Scientist: The target is a bacterial bAvd-like domain-containing protein, possibly just one domain of it, and the binder is a nanobody.

Target: MFYENMPLYLLLIEILKIEYTYIHNVQKEYKYSLGDEVICLTWNIIDLFIEAQTTNANTGEKKKIVTTIAQKLECLKLRIRFLTELKQLSLHQTTHINELVVGIGKMIGSWQKNV

Starting nanobody: QVQLVESGGGLVQAGGSLRLSCAVSGRISSDSTFGWFRQAPGKEREFVATILWDIPVSLYADSVKGRFTISRDTAKNMVFLQMNSLKIEDTALYYCAVLRDISPDMLLRASEYDYWGQGTQVTVSS

Co-folded model of the target and the binder:
């Protein structure tokens, strides 16, 4: 698939793999609620990214999709912060995920300007 | 205007290591992305690694993943490529490049980069 070599896709897949790894060790009372939401939001962002690749930029529909991706990224950031505050992620794990989220956010921000 | 000067290339035996440096002069915005590309004789220039300037998020070509590490030093305006476990097929002219933007679809293609260094030769012998 042509989008599989795009930097944003590669980073989204990278963060998804890291989330599955880190959420594995989250305590049960948070794993199947907040943990699952983190993974689900990331999948939703990936699905929207794929949809945007087949959407015509001239209709404004693509811009709408990219805006929704940005909103869901903010929701993801909040849930990661809460897992850290609940001591379900270490400082190292949180720093690792947050660096990727910031990089993804910069790419989405540039995309919003150009779509 | 941005200028890039690569250094650190040379001759090395297979299995060895080299560290390439890219000295950057001119204005570097926080939205800049730096990349290493390489070109072997008779082949097209290929992507090796890229790094965002503001935050050290990096991507690698599959052929170098696990062996090469891109890094940057924003205080010294330097980009580096640490190359370990070198193979004969890593022999190429290595280029540092900068794109003064961040894009979901640009960072891996040589044609998308704005400014280029002159290159530094890496030769891996058996």
């Amino acid at each position: 698939m042509f989008y599989e070599n795009m930097p944003l896709y590669l980073l989204l897949i990278e963060i998804l793999k890291i989330e599955y790894t880190y959420i594995h060790n989250v305590q049960k009372e948070y794993k199947y609620s907040l943990g699952d939401e983190v993974i689900c939001l990331t999948w939703n962002i990936i699905d929207l990214f794929i949809e945007a690749q087949t959407t015509n930029a001239n209709t404004g529909e693509k811009k709408k999709i990219v805006t929704t991706i940005a909103q869901k990224l903010e929701c993801l950031k909040l849930r990661i912060r809460f897992l850290t505050e609940l001591k379900q992620l270490s400082l190292h794990q949180t720093t690792h995920i947050n660096e990727l989220v910031v990089g993804i956010g910069k790419m989405i921000g540039s995309w919003q300007k150009n779509v | 205007q941005v200028q890039l000067v690569e250094s650190g290339g040379g001759l090395v035996q297979a299995g060895g290591s080299l560290r390439l440096s890219c000295a950057v002069s001119g204005r570097i915005s926080s939205d800049s992305t730096f990349g290493w590309f390489r070109q072997a004789p008779g082949k097209e220039r290929e992507f090796v690694a890229t790094i965002l300037w503001d935050i050290p998020v990096s991507l690698y070509a599959d052929s170098v993943k696990g062996r090469f590490t891109i890094s940057r030093d924003t205080a010294k305006n330097m980009v580096f490529l640490q190359m370990n476990s070198l193979k004969i097929e890593d022999t190429a002219l290595y280029y540092c490049a900068v794109l003064r933007d961040i894009s979901p679809d640009m960072l891996l293609r040589a044609s998308e980069y704005d400014y280029w260094g002159q290159g530094t030769q890496v030769t891996v012998s058996s």

What is the site like?

Colleague: It is mostly helical, spanning target residues 5–14 and 99–114, with hydrophobic side chains beside charged ones such as Glu99 and Lys106. Numbering is sequential along each chain, not by an antibody scheme. All structures and outcomes here are computed, with none checked by experiment.

Scientist: Each mutant is built on the best design so far, the reference. Binder Leu59, in CDR2, rests on target Pro7, Leu10 and Leu11. Does Leu59→Trp do anything to binding?

Colleague: Yes, it greatly strengthens predicted binding and becomes the reference. Tryptophan keeps those contacts, reaches target Met107 and hydrogen-bonds to Pro7's backbone. Its broad ring probably fills this hydrophobic patch better.

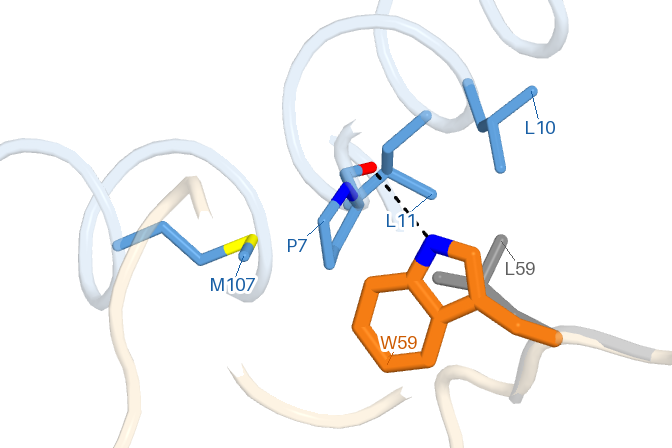
Leu59→Trp beside Pro7, Leu10, Leu11 and Met107, with the old side chain gray, the new orange and target residues blue. Throughout, dashed lines are the polar contacts of just the one model drawn; only those that persist from model to model count as bonds in the text.

Scientist: Binder Ile55 touches target Glu99 and Val102. Binder Ile102, in CDR3, touches target Lys106 and Met107, and its backbone hydrogen-bonds to Ser110. Is Ile55→Val/Ile102→Val going to bind worse?

Colleague: No, it is predicted to bind better, and both valines carry forward. Position 55 keeps target Val102, and position 102 keeps target Lys106. Fewer contacts don't explain a gain, and neither substitution can be credited alone.

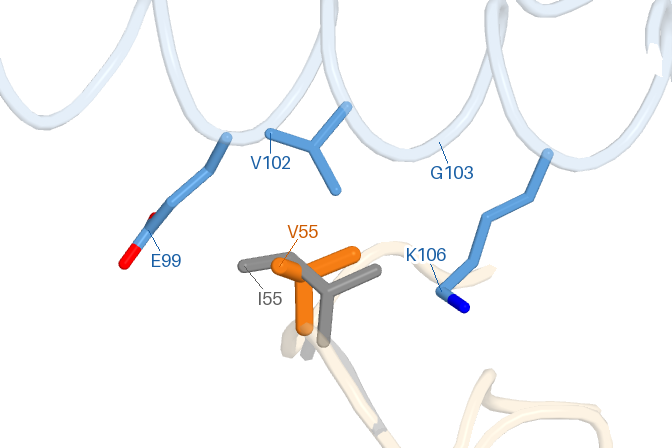
Ile55→Val near target Glu99, Val102 and Lys106.

Scientist: Binder Trp59 now spans that hydrophobic patch. Would one anticipate weaker binding with Trp59→Thr?

Colleague: Yes, far weaker binding is expected. No reliable binding arrangement emerges, presumably because threonine is too small and polar to cover the patch.

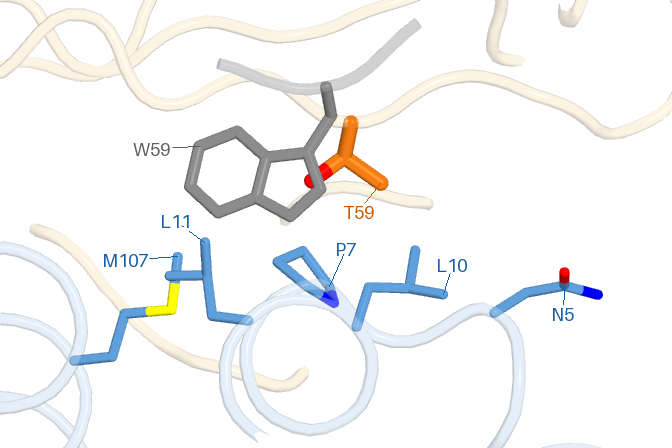
Trp59→Thr near target Pro7, Leu10, Leu11 and Met107.

Scientist: Binder Val57 sits against target Leu11 and Leu100, while binder Asp101 hydrogen-bonds to target Ser110. Would Val57→Met/Asp101→Glu help or hurt?

Colleague: Hurt badly, by prediction. Methionine adds target Glu99, glutamate bonds to target Asn114 instead, and binder Leu107 loses target Met107. Either longer side chain might disturb the fit.

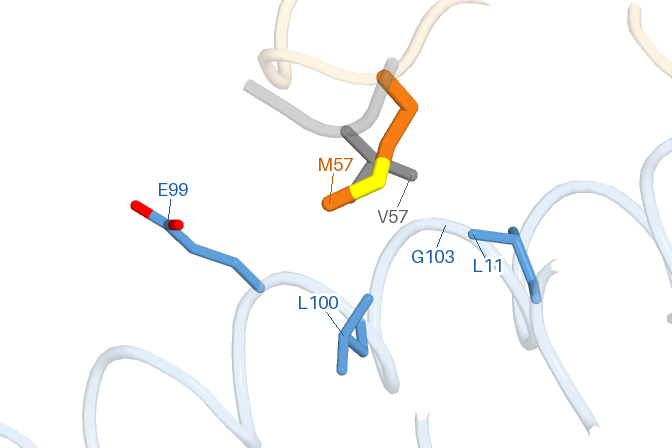
Val57→Met near target Leu11, Glu99 and Leu100.

Scientist: Binder Leu52 only grazes target Gly103. True or false: Leu52→Tyr would boost affinity.

Colleague: False; predicted affinity falls sharply. Tyrosine presses on target Gly103, Lys106 and Met107, but binder Pro104 loses target Leu8 and binder Asp105 loses target Met6. The ring may push CDR3 out of place.

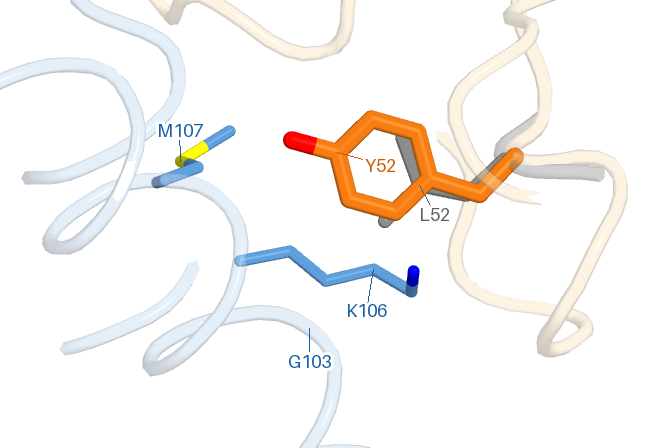
Leu52→Tyr near target Gly103, Lys106 and Met107.

Scientist: Binder Leu107 lies against target Pro7 and Met107. Is the binder improved by Leu107→Phe?

Colleague: It appears not; modelled binding worsens. Phenylalanine only brushes Pro7 and loses Met107, suggesting a flat ring fits here less well than leucine.

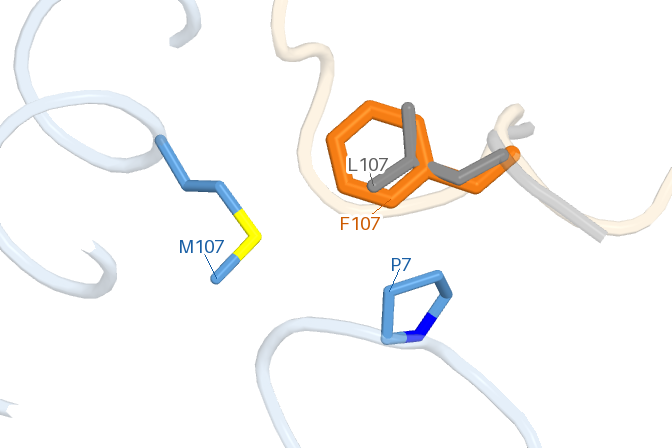
Leu107→Phe near target Pro7 and Met107.

Scientist: Binder Asp31, in CDR1, forms a salt bridge with target Lys106. Does Asp31→Gly affect binding at all?

Colleague: Yes, it severely weakens predicted binding, leaving no trustworthy model of the complex. Glycine removes the charge pair and may also loosen the loop.

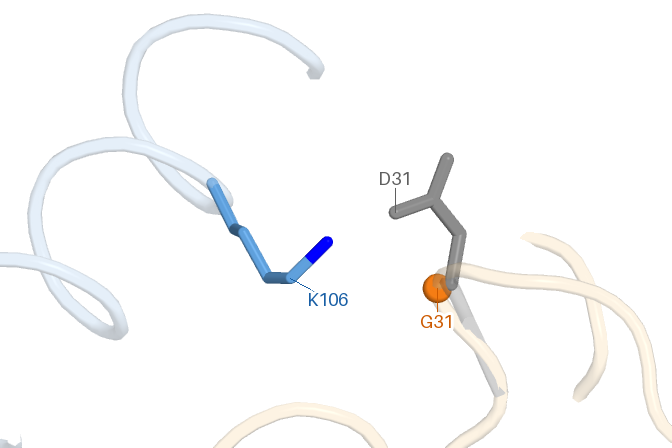
Asp31→Gly near target Lys106, with the mutant overlaid on the earlier design's pose.

Scientist: Binder Trp59 covers its patch, while binder Ser103 skims target Pro7, Met107 and Ser110. Is Trp59→Ile/Ser103→Arg going to bind worse?

Colleague: Yes, worse in the predictions. Isoleucine holds only target Pro7 and Leu11, without the hydrogen bond, and arginine leans on target Asn114. Losing the ring is a likely cause, though arginine may contribute.

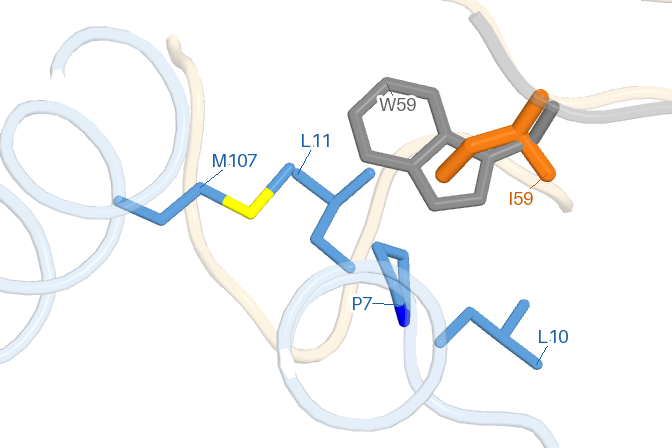
Trp59→Ile near target Pro7, Leu10, Leu11 and Met107.

Scientist: Given those faint contacts of binder Ser103, would one anticipate weaker binding with Ser103→Leu?

Colleague: No, comparable binding is expected, so the reference stands. Leucine brushes the same target residues plus Asn114, apparently burying too little to matter.

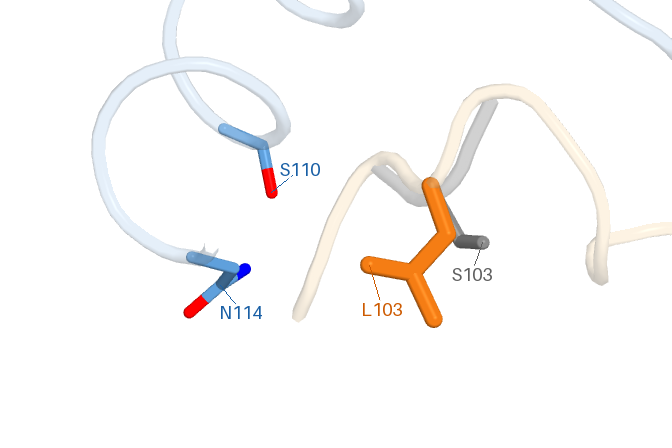
Ser103→Leu near target Ser110 and Asn114.

Scientist: Binder Asp54 lies against target Lys106 in a salt bridge. Binder Pro104 touches target Leu8 and Trp111, with a backbone-to-backbone hydrogen bond to Leu8. Would Asp54→Gln/Pro104→Val help or hurt?

Colleague: It is predicted to hurt. Glutamine trades the salt bridge for a hydrogen bond, while valine keeps proline's contacts and adds target Met107. The lost charge or proline's lost rigidity could be responsible.

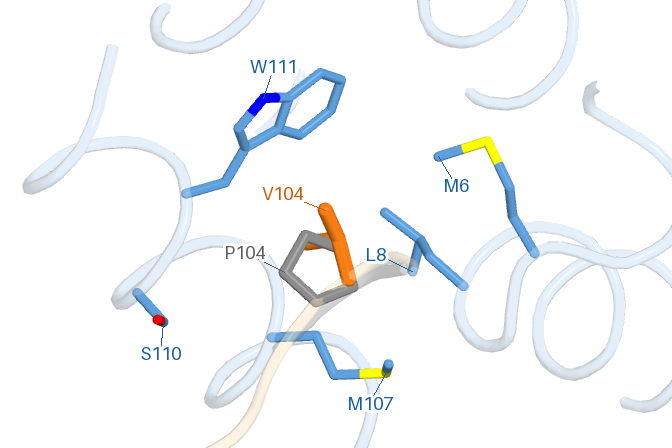
Pro104→Val near target Leu8, Met107 and Trp111.

Scientist: Back to binder Leu52, just reaching target Gly103. True or false: Leu52→His would raise affinity.

Colleague: False; computed affinity drops steeply, and no dependable pose is found. Together with tyrosine, this suggests polar rings fit poorly so close to the target helix.

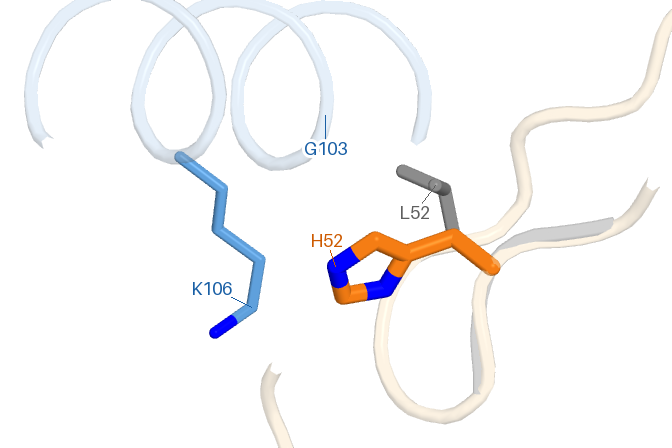
Leu52→His near target Gly103 and Lys106, with the mutant overlaid on the earlier design's pose.

Scientist: Binder Val102 touches target Lys106, and binder Leu107 touches target Pro7 and Met107. Is the binder improved by Val102→Tyr/Leu107→Phe?

Colleague: It appears not; predicted binding is much worse. Tyrosine meets target Pro7, Met107 and Ser110, while phenylalanine moves to target Phe2, Asn5 and Met6. Binder Pro56 loses target Glu99, and binder Val57 loses target Leu100, so the two rings seem to shift the whole interface.

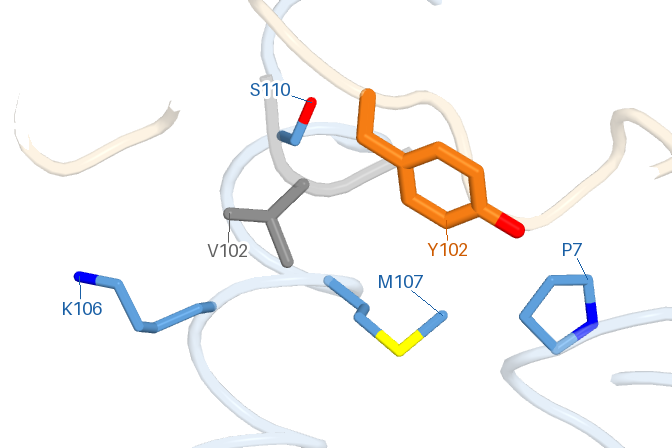
Val102→Tyr near target Pro7, Lys106, Met107 and Ser110.

Scientist: Binder Ser58 has no lasting target contact. Does Ser58→Lys do anything to binding?

Colleague: Not really, it is predicted to be neutral and isn't kept. Lysine only grazes target Glu14, probably too loosely for a useful charge pair.

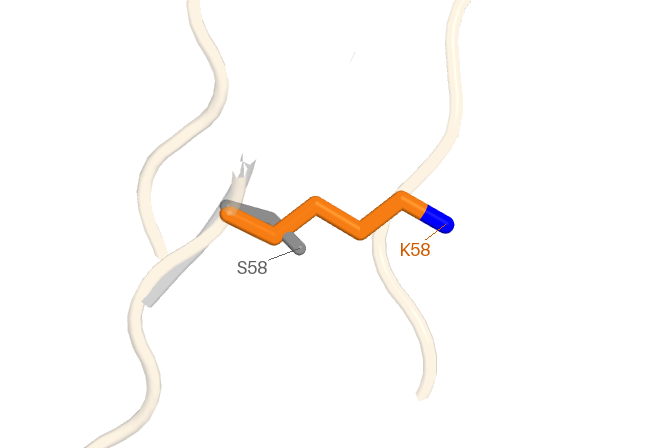
Ser58→Lys, with no target residue close enough to draw.

Scientist: Binder Val55 rests on target Val102, and binder Leu107 on target Pro7 and Met107. Is Val55→Leu/Leu107→Asn going to bind worse?

Colleague: Yes, far worse in the model. Leucine keeps target Val102, but asparagine loses Met107, and binder Asp54 stops packing against target Lys106. A polar amide plausibly suits that hydrophobic spot poorly, though the extra bulk at 55 may also matter.

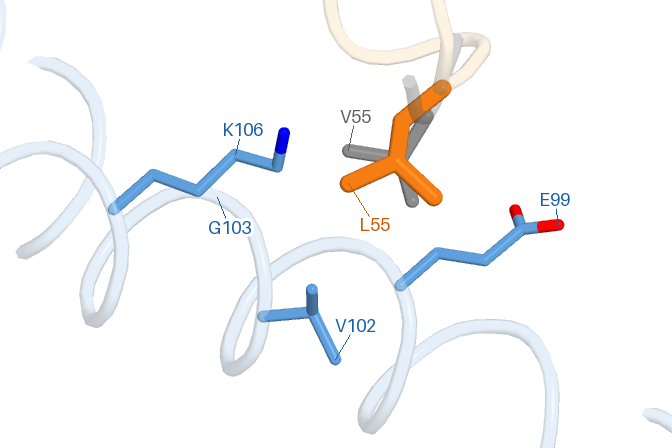
Val55→Leu near target Glu99, Val102 and Lys106.

Scientist: Binder Pro104 holds target Leu8 and Trp111, close to binder Leu107 on target Pro7 and Met107. Would one anticipate weaker binding with Pro104→Trp/Leu107→Tyr?

Colleague: Yes, weaker binding is expected. Tyrosine keeps leucine's partners. Tryptophan spreads over target Met6, Met107, Ser110 and Trp111 but leaves Leu8, and binder Asp101 loses its bond to Ser110. The added bulk may reseat the loop.

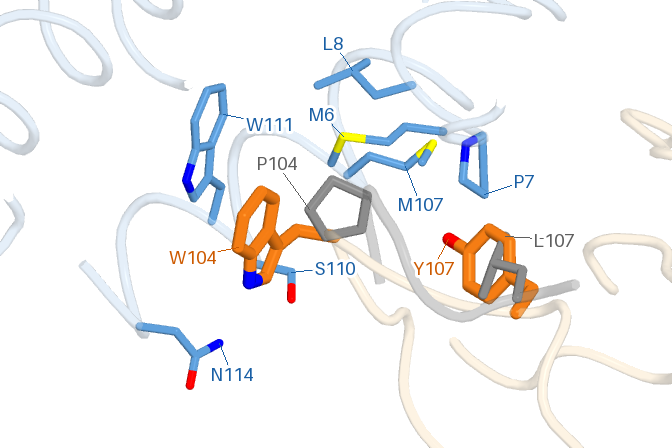
Pro104→Trp/Leu107→Tyr near target Pro7, Leu8, Met107 and Trp111.

Scientist: Binder Val57 contacts target Leu11 and Leu100, and binder Ser103 lightly meets target Pro7, Met107 and Ser110. Would Val57→Leu/Ser103→Thr help or hurt?

Colleague: Hurt considerably, as modelled. Leucine adds target Glu99, and threonine hydrogen-bonds to target Ser110 and Asn114, but CDR3 loses its Leu8 backbone bond and Met6 contact on the target. Both mutants enlarging 57 fare badly, hinting at limited room, though neither isolates it.

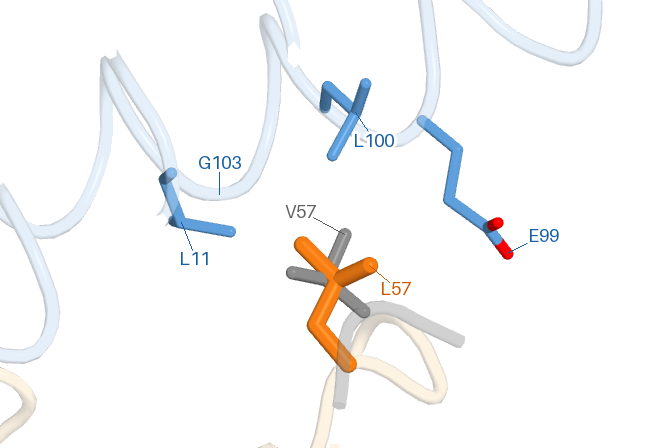
Val57→Leu near target Leu11, Glu99 and Leu100.

Scientist: Binder Asp31 pairs with target Lys106, and binder Pro56 touches target Glu99. True or false: Asp31→Tyr/Pro56→Arg would boost affinity.

Colleague: False; predicted affinity goes far down. Arginine gains a salt bridge to Glu99, while tyrosine merely lies against Lys106. As with glycine, losing the charge at 31 is a likely cause, although replacing proline may also cost something.

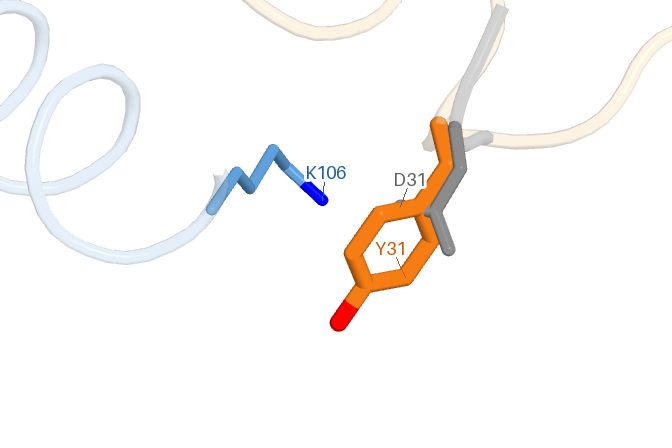
Asp31→Tyr near target Lys106.

Scientist: Binder Leu99, in CDR3, makes no steady contact with the target. Is the binder improved by Leu99→Gly?

Colleague: It appears so; predicted binding improves, and this becomes the reference. Glycine has no steady contact either, though binder Val57 gains target Glu99. The contacts don't really explain it; perhaps the loops settle differently.

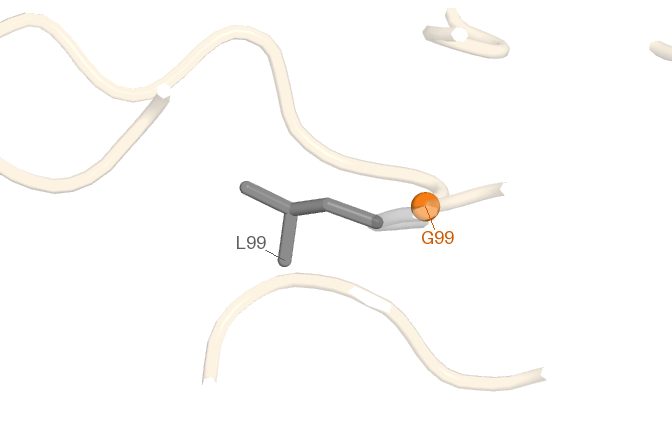
Leu99→Gly, with no target residue near enough to show.

Scientist: Which design is best overall?

Colleague: That one, Ile55→Val/Leu59→Trp/Leu99→Gly/Ile102→Val. It is predicted to bind far better than the start, with a confidently modelled interface.

Final nanobody: QVQLVESGGGLVQAGGSLRLSCAVSGRISSDSTFGWFRQAPGKEREFVATILWDVPVSWYADSVKGRFTISRDTAKNMVFLQMNSLKIEDTALYYCAVGRDVSPDMLLRASEYDYWGQGTQVTVSS

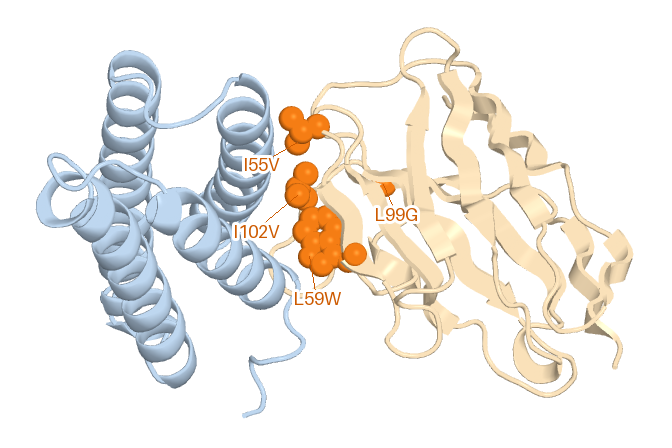
The final complex, with the target pale blue, the binder pale orange and side chains that differ from the start as orange spheres.

Scientist: So what does this target want from a binder?

Colleague: The predictions favor tryptophan at binder position 59, covering target Pro7, Leu10, Leu11 and Met107, and aspartates at 31 and 54 pairing with target Lys106. Around these, they favor compact hydrophobic side chains: valines at 55, 57 and 102, and leucines at 52 and 107. Binder Pro104 against target Leu8 and Trp111, and binder Asp101 bonding to target Ser110, help seat CDR3, with glycine preferred over leucine at 99. The evidence for 54, 55, 57, 101, 102 and 104 comes only from paired substitutions.

Binder positions 58 and 103 tolerate lysine and leucine, respectively, without predicted gain. The predictions argue against shrinking 59, removing the charge at 31, putting rings at 52 or 107, and adding bulk that wins local contacts while displacing CDR3 from target Met6 and Leu8.